Interviewer: Which surface of the target does the binder cover?

Designer: The target is an XRE family transcriptional regulator from Paenibacillaceae, a family that typically binds DNA through a helix-turn-helix fold. The binder, a nanobody, sits on helical residues A49, T50, L52, L53, E54 and R57, then P63, A64 and K65, with R29, R46 and N62 in nearby loops. The middle of that patch is greasy, and charges ring it.

Interviewer: Here are the two chains, each numbered sequentially from its first residue rather than by an antibody scheme.
Target: MAKRRFVTNIQEVRKERGMTQQEVGQGFRKPVDITMISRWERGVVRPTATNLLELARVLKINPAKLHFVEDRQDSL
Starting binder: QVQLQESGGGLVQPGGSLRLSCIASGRTFSTELMGWFRQVPGKERTFVSGIVLDDGDTYYVNSVKGRFTISRDRAKNTVYLQMNSLKPEDTAVYYCAAYDSSRGLWYWGQGTQVTVSS

Predicted structure:
């Protein structure tokens, strides 16, 4: 299993909005598969700038409040 | 180290137009996105418009679609926001923003006041 690279709040935001991963992916102007949504939520990969804006639009959140901070491996 | 400087704000009547400018300095090869946010006193900063610098793809919050146009001049490292058909609810401090995708960080300008009032 790929190591987590980023600490992110995207799953928390999605759940606060009551949305499934499928609903988020289908909200994109070019629909995104749930596999990619899962990779972002697990912090395996950071979205591109384009996908960051699409996530924010679909999740109805300020894009500056979506965090993808590099994991320093200090959480146990 | 991106530094952003806004200009072009002011006082305008409803239905009027303004053009905001944002000059970026402090070379950044990983800045993928520039755009505009706005803030009303006592509220958080909200997204208005963005442009992906590589391909020029543009994004707008629904409340400004058809009225605002974002554009860029790569030679001048400048992003513009043309604001037409301004409404009182567009009154806010407008911040230029840049997103550095390699660091996952947003950089902000100092803000420029836009006031739409009769």
């Amino acid at each position: 299993m790929a190591k987590r690279r980023f600490v992110t709040n995207i799953q928390e935001v999605r759940k606060e909005r009551g949305m499934t991963q499928q609903e988020v992916g289908q909200g994109f102007r070019k629909p995104v598969d749930i596999t990619m949504i899962s990779r972002w939520e697990r912090g395996v990969v950071r979205p591109t700038a384009t996908n960051l804006l699409e996530l924010a639009r679909v999740l109805k959140i300020n894009p500056a409040k979506l965090h993808f901070v590099e994991d320093r491996q200090d959480s146990l | 180290q991106v530094q952003l400087q806004e200009s072009g704000g002011g006082l305008v009547q409803p239905g009027g137009s303004l053009r905001l400018s944002c000059i970026a300095s402090g070379r950044t090869f990983s800045t993928e996105l520039m755009g505009w946010f706005r803030q009303v006193p006592g509220k958080e900063r909200t997204f208005v418009s963005g442009i992906v610098l590589d391909d020029g793809d543009t994004y707008y919050v629904n409340s400004v679609k058809g009225r605002f146009t974002i554009s860029r001049d790569r030679a001048k490292n400048t992003v513009y926001l043309q604001m037409n058909s301004l409404k009182p609810e567009d009154t806010a401090v407008y911040y230029c923003a840049a997103y550095d995708s390699s660091r996952g960080l947003w950089y902000w300008g100092q803000g420029t006041q836009v006031t739409v009032s009769s």

Designer: One caution: both the structures and the effects we discuss are computed by a structure prediction model, not measured, and real binding may differ.

Interviewer: Please excuse the basic question, but what does L33K/S102T do to predicted affinity for the target?

Designer: Reduces it, by a large margin in the prediction. In the template, the starting design, L33 in CDR1 rests against the target's L53, and S102 in CDR3 makes a backbone H-bond to R46. For the mutant, the model settles on no pose it trusts, so there are no new contacts to read. Lysine's charge probably suits a greasy neighbor like L53 poorly, but S102T may contribute too. The template stays.

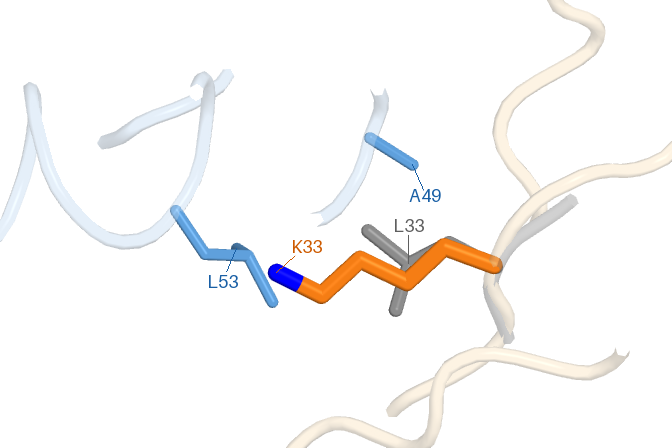
L33K beside target residues A49 and L53, laid onto the earlier design's pose, with the old side chain gray, the new one orange and the target blue. The close-ups each come from a single predicted structure, whose polar contacts are dashed; the discussion ignores those that don't recur across predictions.

Interviewer: Would D55S/Y59F leave the binder binding the target any differently from the template, as predicted?

Designer: Yes, more strongly, by the prediction. Both residues are in CDR2. Residue 55 has no steady target contact before or after. Y59 H-bonds to R29 and lies against R29, L53 and E54; F59 gives up that H-bond, keeps the three neighbors and adds T50. The wider packing may outweigh the lost H-bond, though D55S can't be ruled out as a contributor. The template now carries S55 and F59.

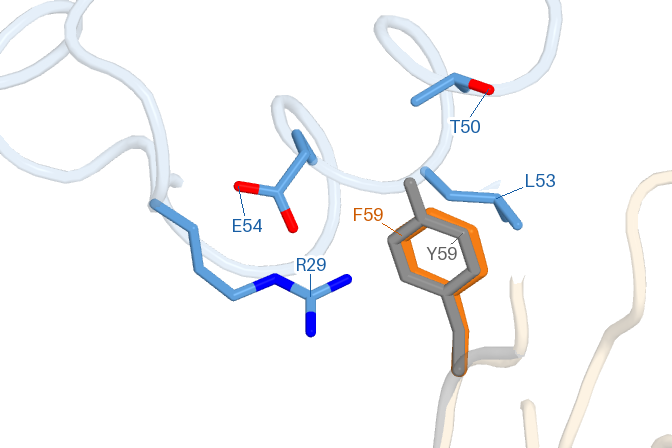
Y59F with target residues R29, T50, L53 and E54.

Interviewer: Report the expected binding outcome of V52G/Y99H relative to the template.

Designer: Likely impaired relative to the template. V52 in CDR2 only grazes T50, and G52 loses even that. Y99 in CDR3 sits against A49 and L52; H99 keeps L52 but not A49. Elsewhere, F59 lets go of E54. Both new side chains are smaller, which probably leaves the greasy patch less covered, but the pair can't be separated. The template is unchanged.

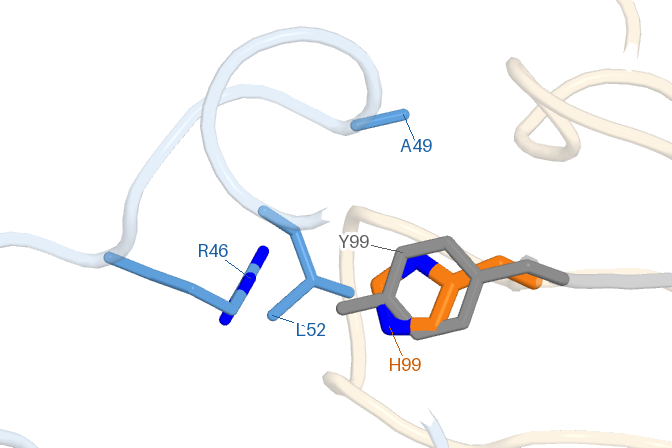
Y99H with target residues R46, A49 and L52.

Interviewer: True or false: F59V/S101P would boost the binder's predicted affinity for the target.

Designer: False; predicted affinity goes down. F59 touches R29, T50, L53 and E54, whereas V59 reaches only L53 and R57. In CDR3, P101 keeps the backbone H-bond to R46 that S101 makes, and T58 even gains a backbone H-bond to R29. The likeliest reason is that valine, small and not aromatic, covers less at position 59. We keep the template.

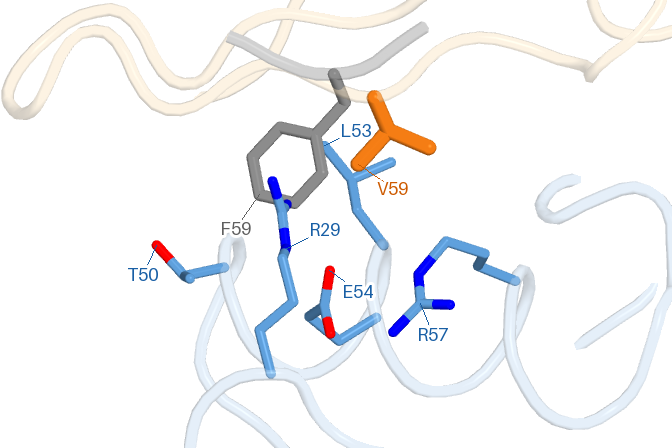
F59V with target residues R29, T50, L53, E54 and R57.

Interviewer: Say we engineered D57S/F59L into the binder. Gain, loss, or no real change in predicted binding?

Designer: Loss, according to the prediction. L59 touches L53 and R57 but gives up R29, T50 and E54. D57, also in CDR2, forms a salt bridge with R29 in the starting design, but in this template it only brushes T50, and S57 has no steady contact at all. Leucine is greasy but lacks phenylalanine's flat ring, which may be why it holds fewer neighbors. D57S could add to the loss, and the template stands.

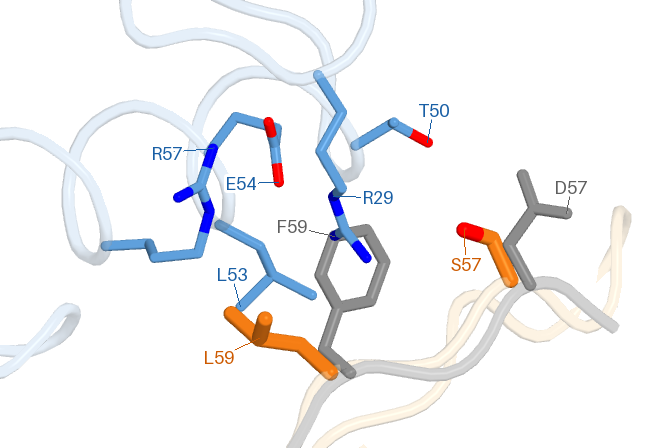
F59L and D57S with target residues R29, T50, L53, E54 and R57.

Interviewer: What's the predicted binding verdict on F59R/Y99N?

Designer: Unfavorable: weaker predicted binding. R59 gains a salt bridge with E54 and still lies along L53 and E54, but it loses T50 and puts its positive charge close to that of R29. N99 drops A49 and only skims L52. The S102 backbone H-bond to R46 disappears as well. Repulsion from R29 is a plausible cost, though the shrunken contact at 99 is another. The template carries on.

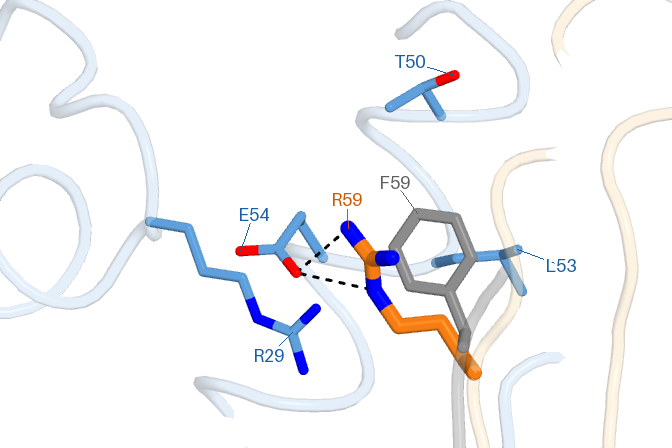
F59R with target residues R29, T50, L53 and E54.

Interviewer: Please excuse another basic question, but what does F59Y/G104K do to predicted affinity?

Designer: Reduces it, and the predicted drop is large. Y59, the starting residue again, keeps R29, L53 and E54 and gains an H-bond to E54, but loses T50. G104 in CDR3 merely grazes R46. K104 reaches F6 and R46 and forms a salt bridge with E70, yet its charge sits near R46, which is also positive. The S102 backbone H-bond to R46 is lost. Like charges may hurt here, but the two mutations can't be told apart. The template holds.

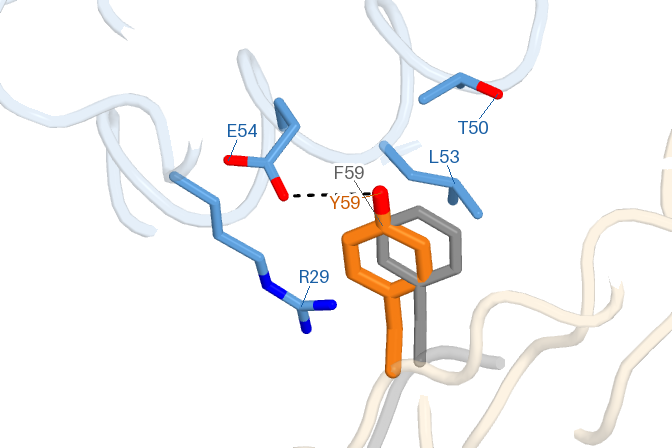
F59Y with target residues R29, T50, L53 and E54.

Interviewer: Would V52I/F59W leave the binder binding any differently from the template, as predicted?

Designer: Yes, more strongly, and the predicted gain is large. I52 now rests against A49, where V52 only grazed T50. W59 keeps R29, T50 and L53 and swaps its packing on E54 for an H-bond to it. T58 picks up a backbone H-bond to R29. Tryptophan pairs a broad aromatic face with a polar group, which probably suits a spot with both greasy and charged neighbors. I52 may share the credit. The template now has I52, S55 and W59.

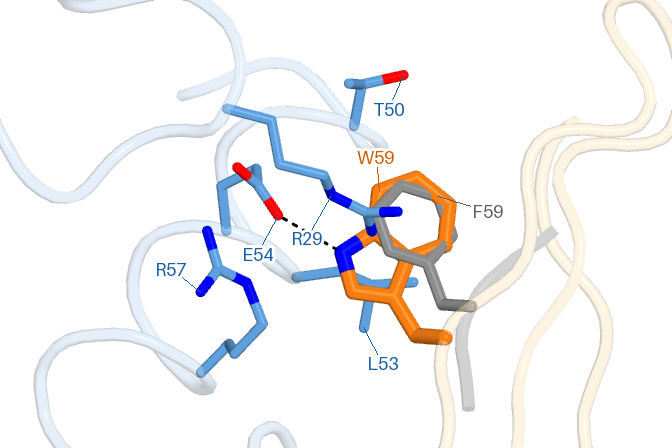
F59W with target residues R29, T50, L53, E54 and R57.

Interviewer: Report the expected binding outcome of L33F/G104R relative to this template.

Designer: Likely impaired, and badly so in the prediction. L33 touches A49 and L53 here; F33 keeps only L53. R104 lies against F6, R46, F68 and E70 and forms a salt bridge with E70, but it also crowds R46 with a second positive charge. E44, in the framework, loses its packing on K65, and the S102 backbone H-bond to R46 goes too. The repulsion at R46 is one candidate cause; L33F is another. The template remains.

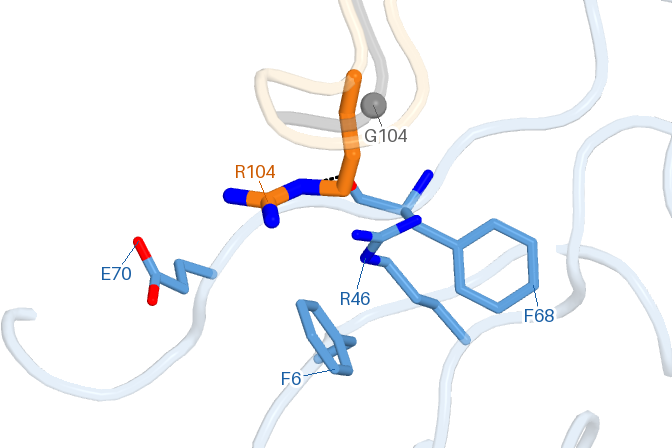
G104R with target residues F6, R46, F68 and E70.

Interviewer: True or false: L33F/Y99W would boost predicted affinity.

Designer: False; predicted affinity goes down. W99 keeps both of tyrosine's neighbors, A49 and L52, without adding any. F33 again holds L53 but not A49, and E44 again loses its packing on K65. The extra bulk may simply fit poorly, but the contacts don't say at which position. No change to the template.

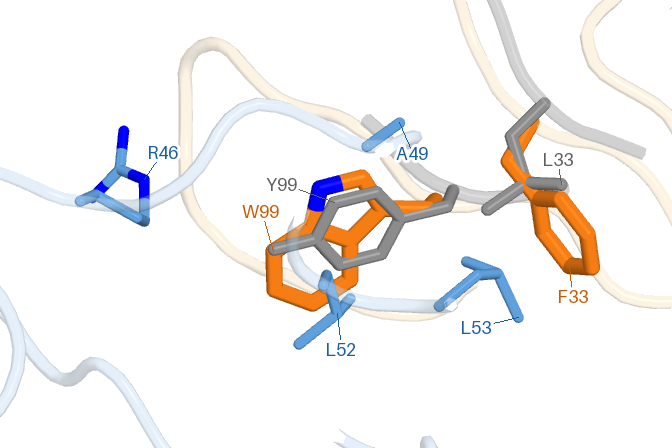
Y99W and L33F with target residues R46, A49, L52 and L53.

Interviewer: Say we engineered W59Y/S102G into the binder. Gain, loss, or no real change in predicted binding?

Designer: Loss, and a large one in the prediction. W59 touches R29, T50 and L53 and H-bonds to E54; Y59 is left with L53 alone. T58 loses its backbone H-bond to R29. G102 still makes the backbone H-bond to R46. The contacts point to the smaller ring at 59 as the likelier problem, although S102G isn't cleared. We stay with the template.

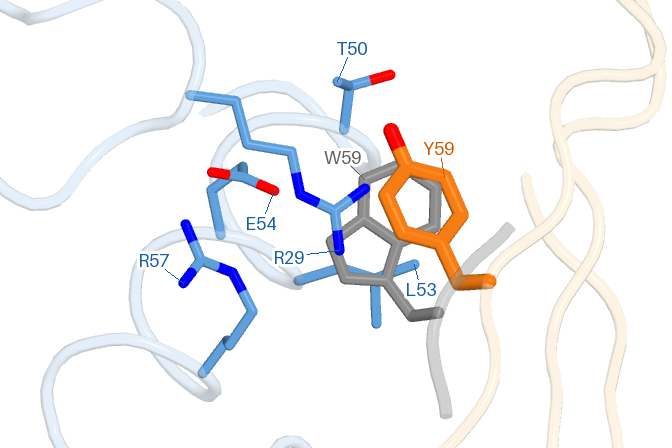
W59Y with target residues R29, T50, L53, E54 and R57.

Interviewer: What's the predicted binding verdict on Y99E/R103K?

Designer: Unfavorable: much weaker predicted binding. E99 holds L52 but loses A49. In CDR3, R103 grazes R46, while K103 grazes F68 instead. L33 also comes away from A49, and E44 from K65. A negative charge probably sits badly against A49 and L52, both nonpolar. R103K looks minor by its contacts, but it isn't tested alone. The template is kept.

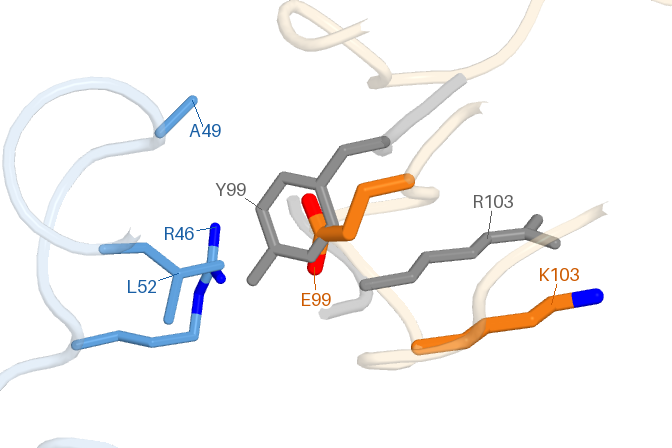
Y99E and R103K with target residues R46, A49 and L52.

Interviewer: What does L33T/S102P do to predicted affinity?

Designer: Reduces it, in the prediction. T33 just skims A49 and L53, where L33 sits firmly against both. P102 retains the backbone H-bond to R46, and W59 gains contact with R57. Threonine is smaller and more polar than leucine, so weaker greasy packing is a fair guess, with S102P as a possible partner in the loss. The template stays put.

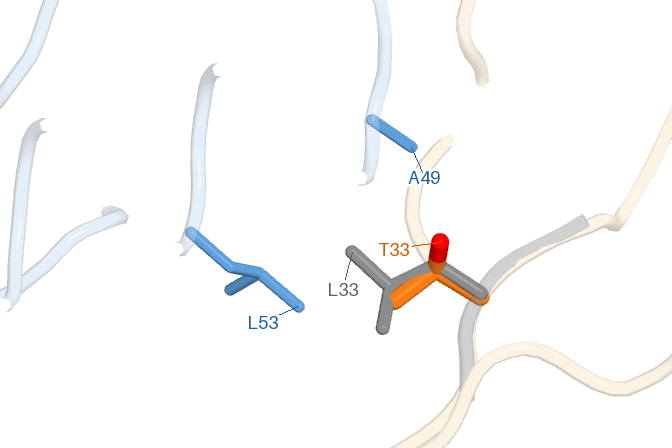
L33T with target residues A49 and L53.

Interviewer: Would E32Q/L33A bind any differently from the template, as predicted?

Designer: Yes, more strongly, by the prediction. Both positions are in CDR1. E32 only rests against A49 in this template; Q32 does that and its side chain H-bonds to the A49 backbone. A33 merely skims A49 and L53. Meanwhile I52 gains T50, W59 gains R57 and W106 in CDR3 gains L53, while E44 loses its packing on K65. The small alanine may leave its neighbors room to settle, but Q32 could matter as much. The template now carries Q32, A33, I52, S55 and W59.

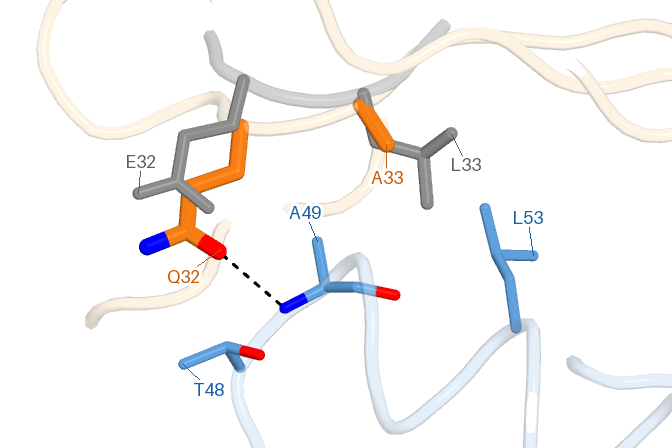
E32Q and L33A with target residues T48, A49 and L53.

Interviewer: Report the expected binding outcome of Y99V/W106I relative to that.

Designer: Likely impaired, severely in the prediction. Y99 covers A49 and L52, and W106 covers L52, L53, P63 and A64. With both replaced, the model offers no trustworthy pose. Two large aromatics give way to smaller aliphatic side chains, which probably strips cover from the greasy center, but neither loss can be weighed separately. The template is retained.

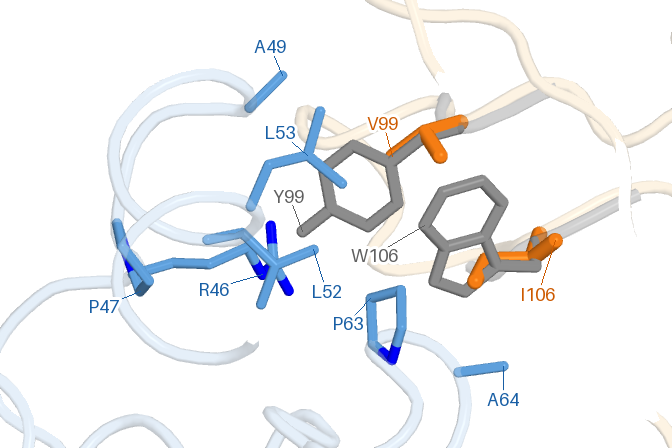
W106I and Y99V with target residues R46, P47, A49, L52, L53, P63 and A64, laid onto the earlier design's pose.

Interviewer: True or false: S101P/G104R would boost predicted affinity.

Designer: False; predicted affinity goes down. P101 keeps its backbone H-bond to R46. R104 gathers many contacts: F6, R46, F68, V69 and E70, with a salt bridge to E70 and a side-chain H-bond to the F68 backbone. But it sits close to R46's like charge, the S102 backbone H-bond disappears, and W106 loses L52 and L53. The new edge contacts probably don't repay what the center loses. The template survives.

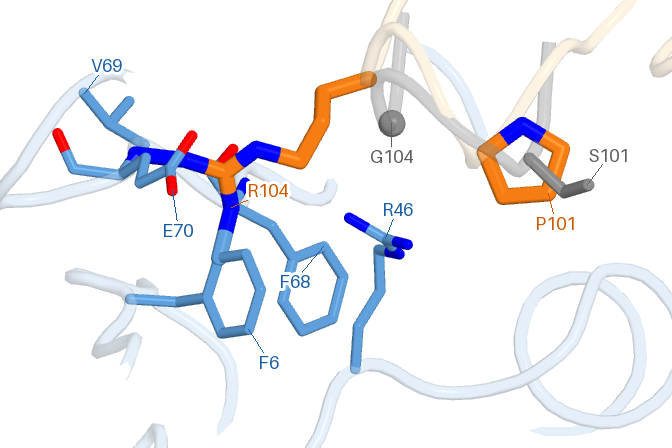
G104R and S101P with target residues F6, R46, F68, V69 and E70.

Interviewer: Say we engineered T31I/W59Y. Gain, loss, or no real change in predicted binding?

Designer: Loss, by the prediction. T31 in CDR1 has no steady target contact, and neither does I31. Y59 keeps R29, L53, E54, R57 and the H-bond to E54, but loses T50. Framework F47 comes off L53, and W106 comes off L52. Tyrosine's smaller ring probably covers less, though T31I can't be excluded. The template is unchanged.

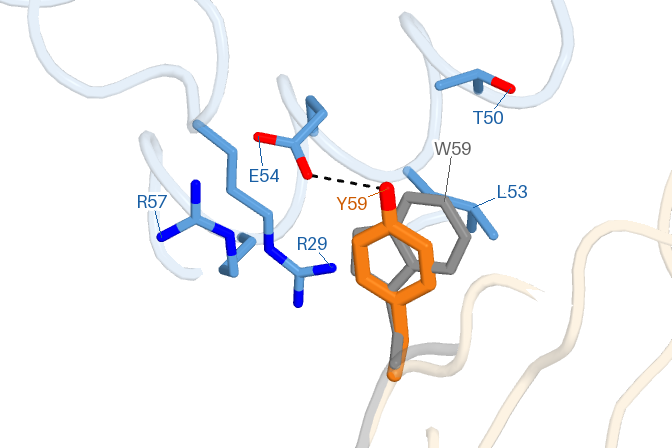
W59Y with target residues R29, T50, L53, E54 and R57.

Interviewer: So which design is best overall?

Designer: The E32Q/L33A mutant, built on the earlier gains. It's predicted to bind far more strongly than the starting design, from which it differs by E32Q, L33A, V52I, D55S and Y59W.
Best design: QVQLQESGGGLVQPGGSLRLSCIASGRTFSTQAMGWFRQVPGKERTFVSGIILDSGDTWYVNSVKGRFTISRDRAKNTVYLQMNSLKPEDTAVYYCAAYDSSRGLWYWGQGTQVTVSS

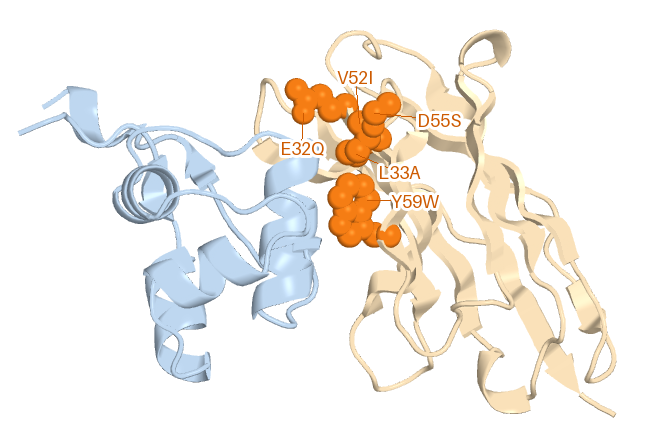
The whole complex, target pale blue and binder pale orange, with the side chains that differ from the start as orange spheres.

Interviewer: What does this target want from a binder?

Designer: The predictions favor broad aromatic cover over the greasy center. Position 59 is the clearest case: tryptophan comes out ahead of phenylalanine, and mutants with tyrosine, valine, leucine or arginine there all fall behind their templates. It wants a wide ring that can also H-bond to E54. At 99, tyrosine against A49 and L52 is favored; histidine, asparagine, tryptophan, glutamate and valine all appear in weaker mutants, always with a partner mutation. W106 spans L52 to A64 and looks worth keeping, though it's only tested alongside Y99V.

Interviewer: And around those?

Designer: Isoleucine at 52 and glutamine at 32 both arrive in improved pairs, so their separate shares are unknown. At 33, alanine does well beside Q32, while lysine, phenylalanine and threonine sit in weaker mutants, so small size alone isn't a guarantee. At 104, keep glycine: lysine or arginine near R46 accompanies a predicted loss every time, despite the salt bridge to E70. The backbone H-bonds from 101 and 102 to R46 are worth preserving, but keeping them doesn't rescue a mutant that loses cover elsewhere. Framework residues F37, E44, R45, F47 and W108 hold the N62 to K65 side, with F47 also reaching L53; none is mutated here, so the predictions only suggest leaving them alone. Above all, avoid trading central greasy contact for charge at the rim.